The starting design is an 83-residue minibinder that lays two helices against a polymerase nucleotidyl transferase domain-containing protein from Armatimonadota.

Target sequence: MISLDRATSDSLAELCRKYAVRRLKLFGSAVGEGFDPVRSDLDFLVEFDEPPPGMRLGEQFFGLLEGLQEFFQRPIDLLEEPAIENSRLLRNARAGAVTLYAA

Starting design: HLSRREREVVYRRQRVQIVAELEEQFLEFLPRALGKKVERGQGEPEALARFAARQKRQFDHHVAAALAKQDQKNAALDALLDQ

Folding the sequences together gives this model.
Amino acid sequence: MISLDRATSDSLAELCRKYAVRRLKLFGSAVGEGFDPVRSDLDFLVEFDEPPPGMRLGEQFFGLLEGLQEFFQRPIDLLEEPAIENSRLLRNARAGAVTLYAA
Amino acid sequence: HLSRREREVVYRRQRVQIVAELEEQFLEFLPRALGKKVERGQGEPEALARFAARQKRQFDHHVAAALAKQDQKNAALDALLDQ
Repeated sequence: MISLDRATSDSLAELCRKYAVRRLKLFGSAVGEGFDPVRSDLDFLVEFDEPPPGMRLGEQFFGLLEGLQEFFQRPIDLLEEPAIENSRLLRNARAGAVTLYAA
Repeated sequence: HLSRREREVVYRRQRVQIVAELEEQFLEFLPRALGKKVERGQGEPEALARFAARQKRQFDHHVAAALAKQDQKNAALDALLDQ
């Protein structure tokens, strides 16, 4: 399981605030017993608030994706939580997900 | 207050604009992300190709999500205005 010290958590929170993230969750192998902190991909579920003034349509998503890649230095999958999507796969991922940031 | 037919024209233009804006953002993002890989000694051609392909899949998924979200908003508007 991934563990963040205070300075790392503060830096992640700054990134999330920059891109108007409402909630960022970790799921997949990173929350399981088999997590390899050096090699495992990181899978995130994100829920966004309205973009900050002046932020272009795609900048919110790709800016966050790039920031997470910089922050964790490993492959990142970033999935947006759809407000009304009722996929069994997405529902199961949510059930096991660990919240890393909440606005 | 637009008619159903006028709304359909607007929705088509929205979809084209969403895709165009996301493509523009991806074309700015991808070279920057690849450059960072090279700066860190991770610039072997095969590794860069795998990374680029992964970013393209992220782009495709995000485009689909953005279009689906807009379609849902537009369907809700149509339901409200057609009653």

All structures and binding outcomes here are computational predictions, and none has been measured.

The binder's first helix follows the target from the loop around Leu57 along the helix bearing Phe62, Glu66 and Glu70. Its second helix reaches the target's Asp41 and the strand running from Ile76 to Glu80. Binder Phe26, Phe29 and Phe59 gather around target Phe62. Each round makes one substitution in the best design so far, called the incumbent.

Round 1 tests Q25L. Binder Gln25, in the first helix, lies against target Arg56, Gly58, Glu59 and Phe62 and hydrogen-bonds to the Glu59 backbone. The binder bearing Q25L is predicted to engage the target about as tightly as the incumbent, which stays. Leucine keeps only Gly58 and Glu59, while binder Ala65 picks up target Ala83. The glutamine's hydrogen bond appears dispensable.

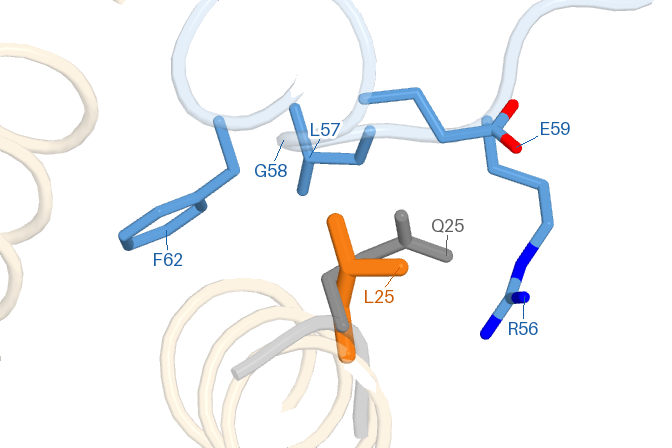
Q25L beside target Arg56, Leu57, Gly58, Glu59 and Phe62, with the old side chain gray, the new one orange and target residues blue. The close-ups each come from a single predicted structure, whose polar contacts are dashed; some don't hold up in repeat predictions, and the text doesn't count them.

Round 2 introduces R54L in the second helix, where Arg54 forms salt bridges with target Asp41 and Asp77 and rests on Pro75. This substitution is predicted to disfavor binding and is dropped. Leucine touches only Asp77, and binder Gln58 gains a hydrogen bond to the target's Ile76 backbone. That bond probably cannot make up for leaving the aspartates without their positive partner.

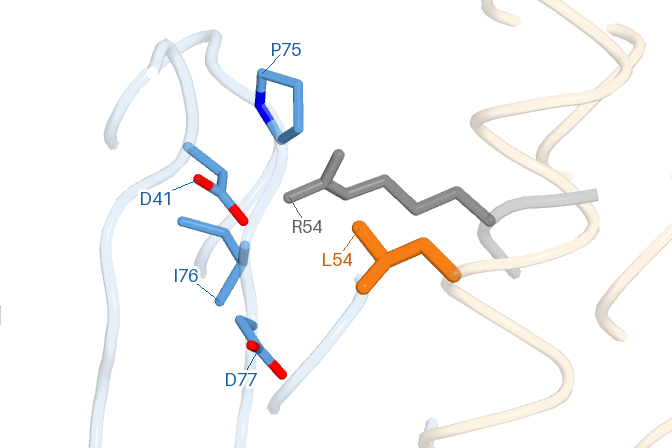
R54L with target Asp41, Pro75, Ile76 and Asp77.

Round 3 evaluates R40Y, replacing a first-helix arginine that pairs with target Glu70. This binder is predicted to bind more weakly than the incumbent. Tyrosine lies against target Gln73 instead, and binder Lys36 and Gln58 lose their contacts with target Glu66 and Leu65, respectively. A neutral ring seems a poor exchange for a charge at this acidic end of the target helix.

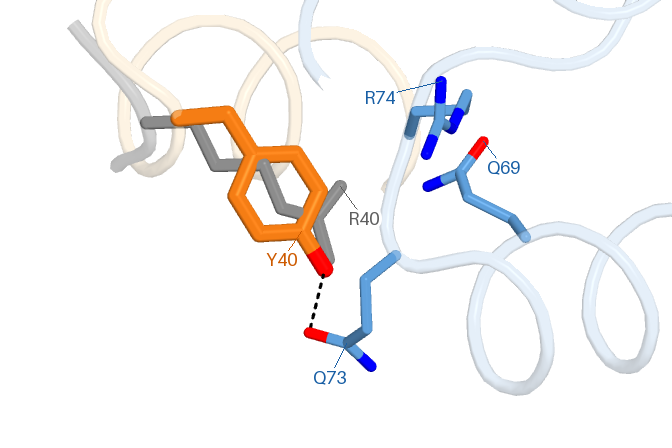
R40Y near target Gln69, Gln73 and Arg74, with the old binder superimposed on the new pose.

Round 4 makes K36L, one helical turn away, where binder Lys36 bridges target Glu66 and Glu70. The variant is predicted to engage the target less tightly than the incumbent. Leucine finds no lasting contact, and binder Gln58 again leaves target Leu65. Lysine's long, positively charged side chain likely suits the gap between these glutamates.

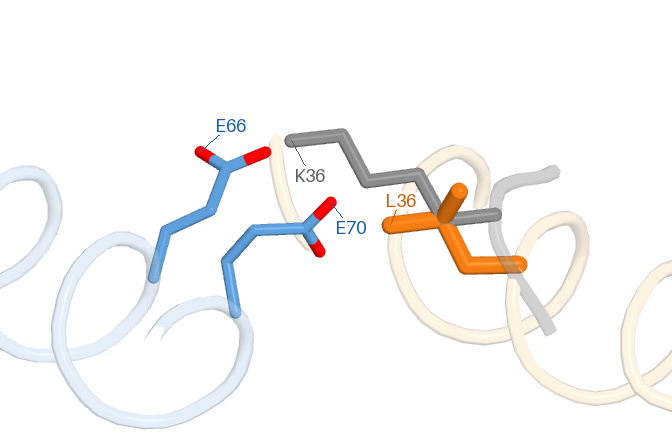
K36L with target Glu66 and Glu70.

Round 5 tries R54N at the arginine that meets target Asp41, Asp77 and Pro75. The substitution has an unfavorable influence on predicted binding. Asparagine only grazes target Ile76 and Asp77, although binder Gln58 again bonds to the Ile76 backbone. Polarity alone appears insufficient without arginine's length and charge.

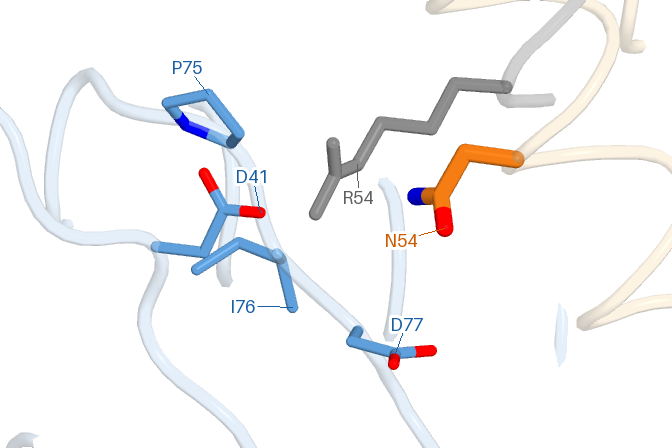
R54N with target Asp41, Pro75, Ile76 and Asp77.

Round 6 evaluates F51Q in the second helix, where Phe51 only brushes target Gln69. This binder is expected to bind about as strongly as the incumbent, which is retained. Glutamine makes an equally faint contact. Binder Gln55 loses its hydrogen bond to target Gln69, while binder His61 gains one to the target's Glu80 backbone and binder His62 reaches target Leu57. These shifts may offset one another, and the ring at position 51 seems to contribute little.

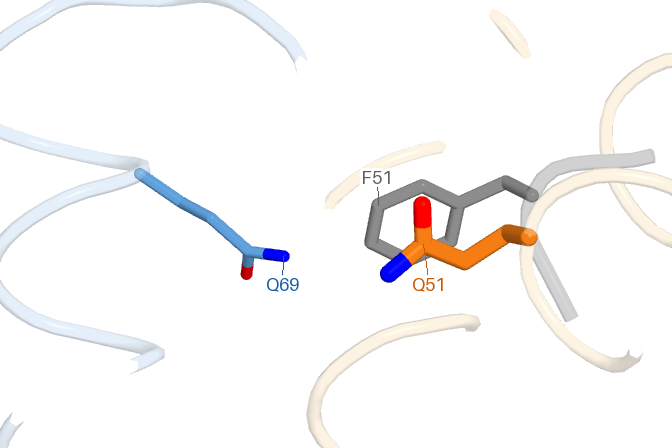
F51Q beside target Gln69.

Round 7 tests R40I at the binder arginine paired with target Glu70. With this substitution, the modelled binder holds the target less tightly than the incumbent does. Isoleucine makes no persistent contact, and no other contact changes. Together with the tyrosine result, this points to the lost salt bridge as the cost.

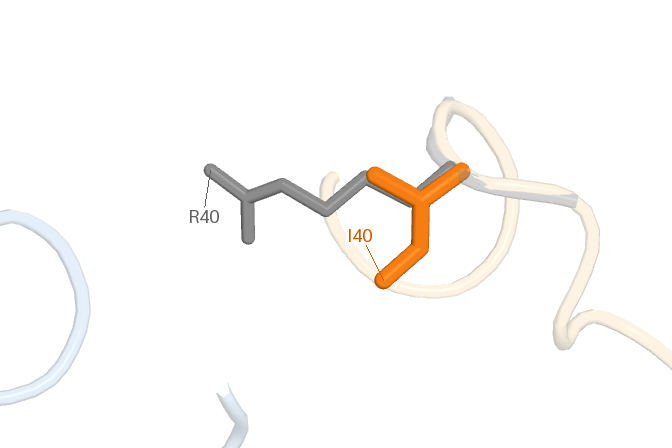
R40I, with the old binder superimposed on the new pose and no target residue near enough to be drawn.

Round 8 introduces E28K in the first helix, where Glu28 forms a salt bridge with target Arg56. The influence on predicted binding is roughly neutral, and the incumbent stands. Lysine puts a positive charge near Arg56, and binder Gln25 loses touch with that arginine. Tolerance of a charge reversal suggests that this pair adds little, perhaps because water screens it.

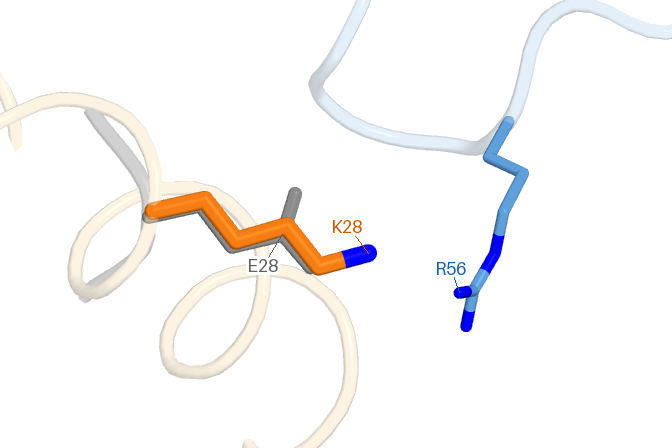
E28K beside target Arg56.

Round 9 evaluates R54H, exchanging the partner of target Asp41, Asp77 and Pro75 for an imidazole ring. Computed binding is weaker than the incumbent's. Histidine settles against target Ile76 and forms no salt bridge. Being shorter and mostly uncharged at neutral pH, it probably cannot serve the aspartates as arginine does.

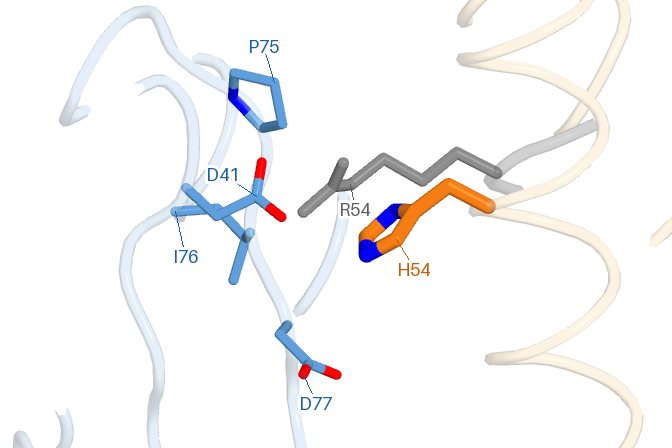
R54H with target Asp41, Pro75, Ile76 and Asp77.

Round 10 places tyrosine at the same site with R54Y, again replacing the arginine that spans target Asp41 and Asp77. This binder is predicted to engage the target far less tightly than the incumbent. The prediction yields no reliable placement on the target, so no new contacts can be assigned. A bulky, rigid ring may compound the loss of charge, but that remains conjecture.

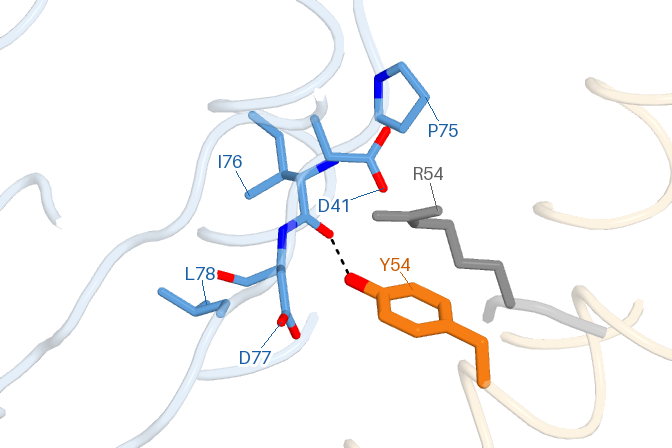
R54Y with target Asp41, Pro75, Ile76, Asp77 and Leu78.

Round 11 makes H62F in the second helix. Binder His62 rests against target Phe61 and hydrogen-bonds to Glu80. The substitution is predicted to have little net influence on binding and is not adopted. The new phenylalanine contacts target Leu57, Gly58 and Phe61 but cannot keep the hydrogen bond, and binder Gln58 loses target Leu65. Broader nonpolar contact plausibly balances those losses.

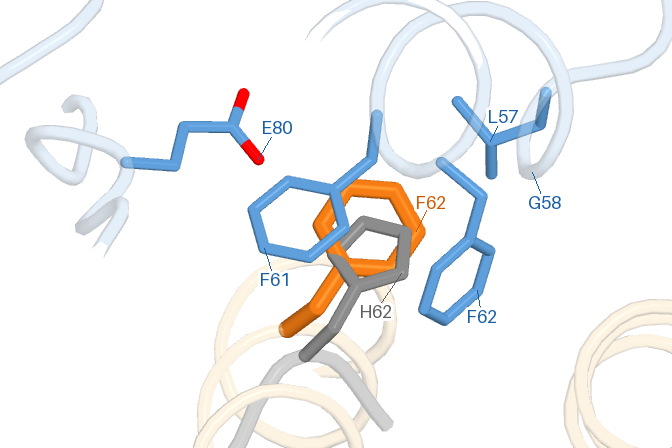
H62F with target Leu57, Gly58, Phe61, Phe62 and Glu80.

Round 12 evaluates E28L at the binder glutamate paired with target Arg56. This variant is expected to bind about as strongly as the incumbent, which remains in place. Leucine has no stable target contact, and binder Gln25 again parts from Arg56. With negative, positive and nonpolar side chains faring alike, position 28 appears permissive.

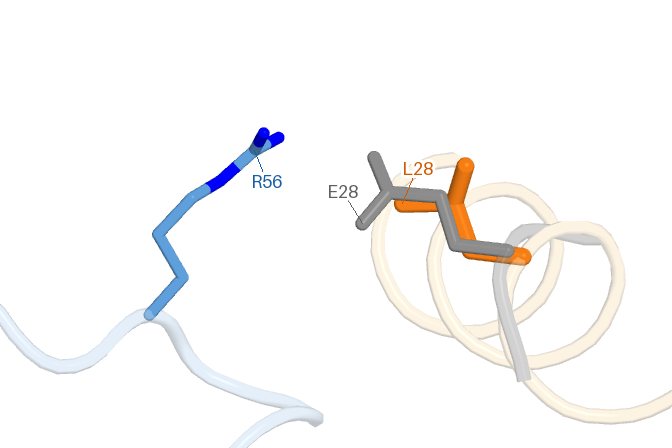
E28L beside target Arg56.

Round 13 tests L22M in the first helix, where Leu22 sits against target Leu57. The binder bearing L22M is predicted to engage the target less tightly than the incumbent. Methionine does not maintain the contact, and farther along the helix binder Lys36 loses its salt bridge to target Glu66. The branched leucine may seat this helix better than a flexible methionine, although both are hydrophobic.

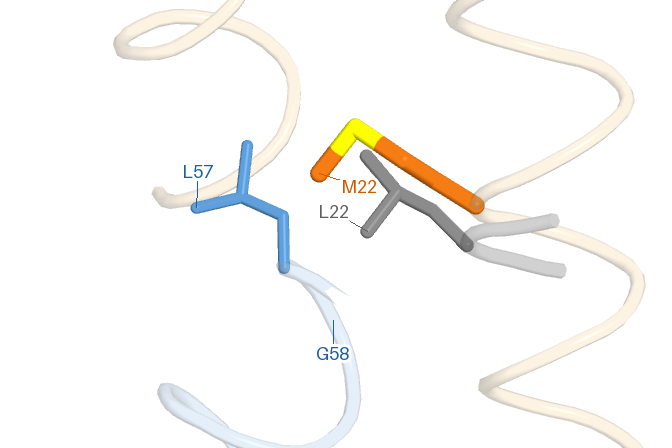
L22M with target Leu57 and Gly58.

Round 14 introduces K36S at the lysine between target Glu66 and Glu70. This substitution disfavors binding in the prediction. Serine holds no target contact, and binder Gln58 loses its hydrogen bond to the target's Leu78 backbone. Since polar serine and nonpolar leucine both fall short, the site probably needs positive charge and reach.

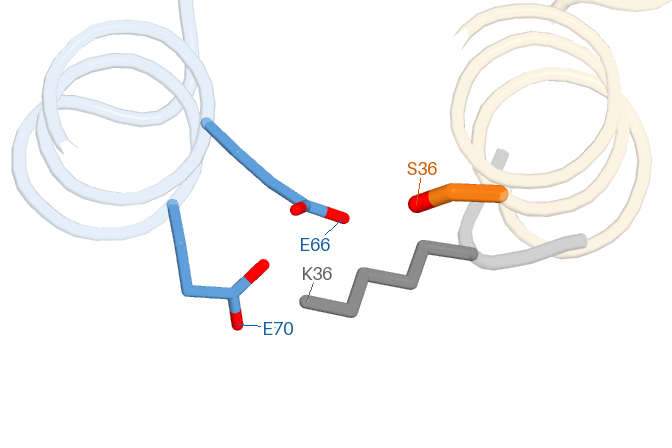
K36S with target Glu66 and Glu70.

Round 15 evaluates Q25A, replacing the binder glutamine that touches target Arg56, Gly58, Glu59 and Phe62 and bonds to the Glu59 backbone. This binder is predicted to bind more strongly than the incumbent and takes its place. Alanine lies against Gly58 and Phe62 alone. Glycine has no side chain, so a small, helix-favoring residue may fit snugly opposite it. Leucine, which is larger and lost the Phe62 contact, brought no such gain.

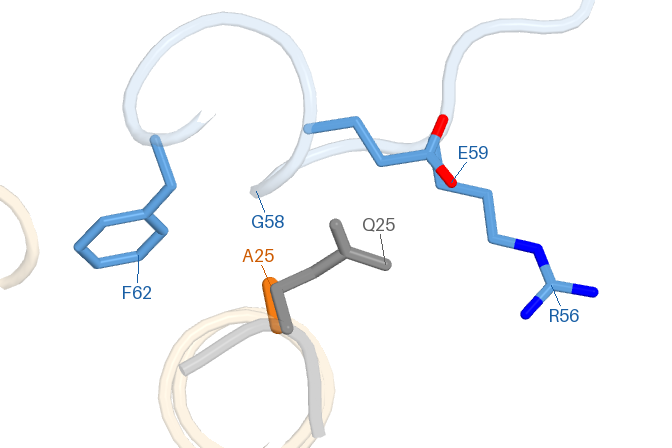
Q25A with target Arg56, Gly58, Glu59 and Phe62.

Round 16 adds Q58N to the design carrying Q25A. Here Gln58, in the second helix, contacts target Leu65 and Asp77 and hydrogen-bonds to the Leu78 backbone. The resulting binder is predicted to engage the target more tightly than the incumbent, and both substitutions go forward. Asparagine contacts target Phe61 and Leu65 and bonds to the backbone of both Ile76 and Leu78. Shorter by one methylene, it seems to position its amide better along the strand edge, with less flexibility to give up.

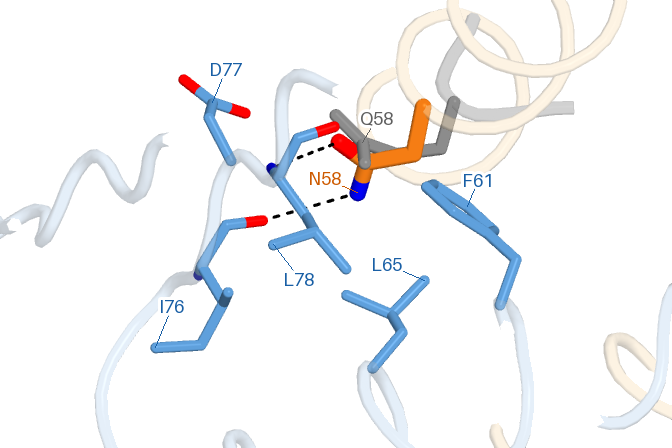
Q58N with target Phe61, Leu65, Ile76, Asp77 and Leu78.

Round 17 makes A65Y in the second helix, where binder Ala65 touches target Glu80. Its predicted influence on binding is about neutral, so alanine stays. Tyrosine keeps Glu80 and extends to target Pro82. The added contact may be too peripheral to matter.

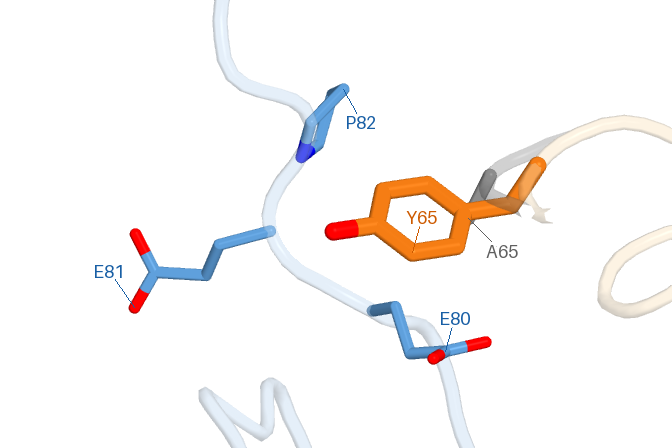
A65Y with target Glu80, Glu81 and Pro82.

The best design overall carries Q25A and Q58N. Its modelled interface is confident, and its predicted binding is far better than that of the starting design.

Final design: HLSRREREVVYRRQRVQIVAELEEAFLEFLPRALGKKVERGQGEPEALARFAARQKRNFDHHVAAALAKQDQKNAALDALLDQ

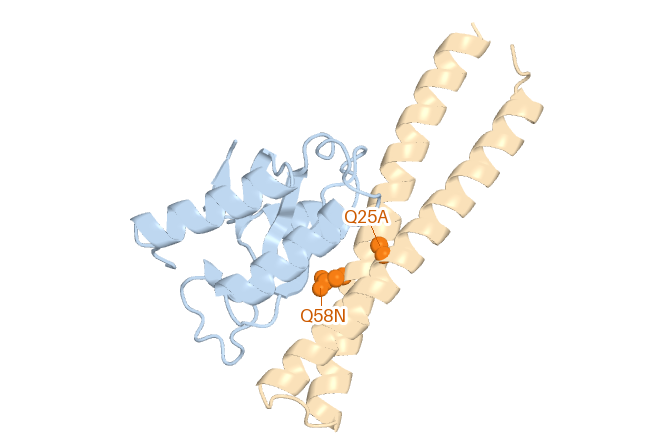
The final complex, with the target pale blue, the binder pale orange and the side chains that differ from the start as orange spheres.

Against this target, the predictions favor long, positively charged binder side chains facing the acidic patches: Arg54 at target Asp41 and Asp77, Lys36 at Glu66 and Glu70, and Arg40 at Glu70. Every replacement tried at these positions weakens predicted binding, tyrosine at 54 most severely, so removing their charge is the main thing to avoid. The predictions also prefer leucine to methionine at binder position 22, opposite target Leu57.

Compact side chains are favored at two binder positions: alanine at 25, against target Gly58 and Phe62, and asparagine at 58, bonding to the backbone of target Ile76 and Leu78. Binder Phe26, Phe29 and Phe59 continue to surround target Phe62, although their contribution is untested. Binder positions 28, 51, 62 and 65 tolerate the substitutions tried, but neither the charge reversal nor the added nonpolar surface there improves predicted binding.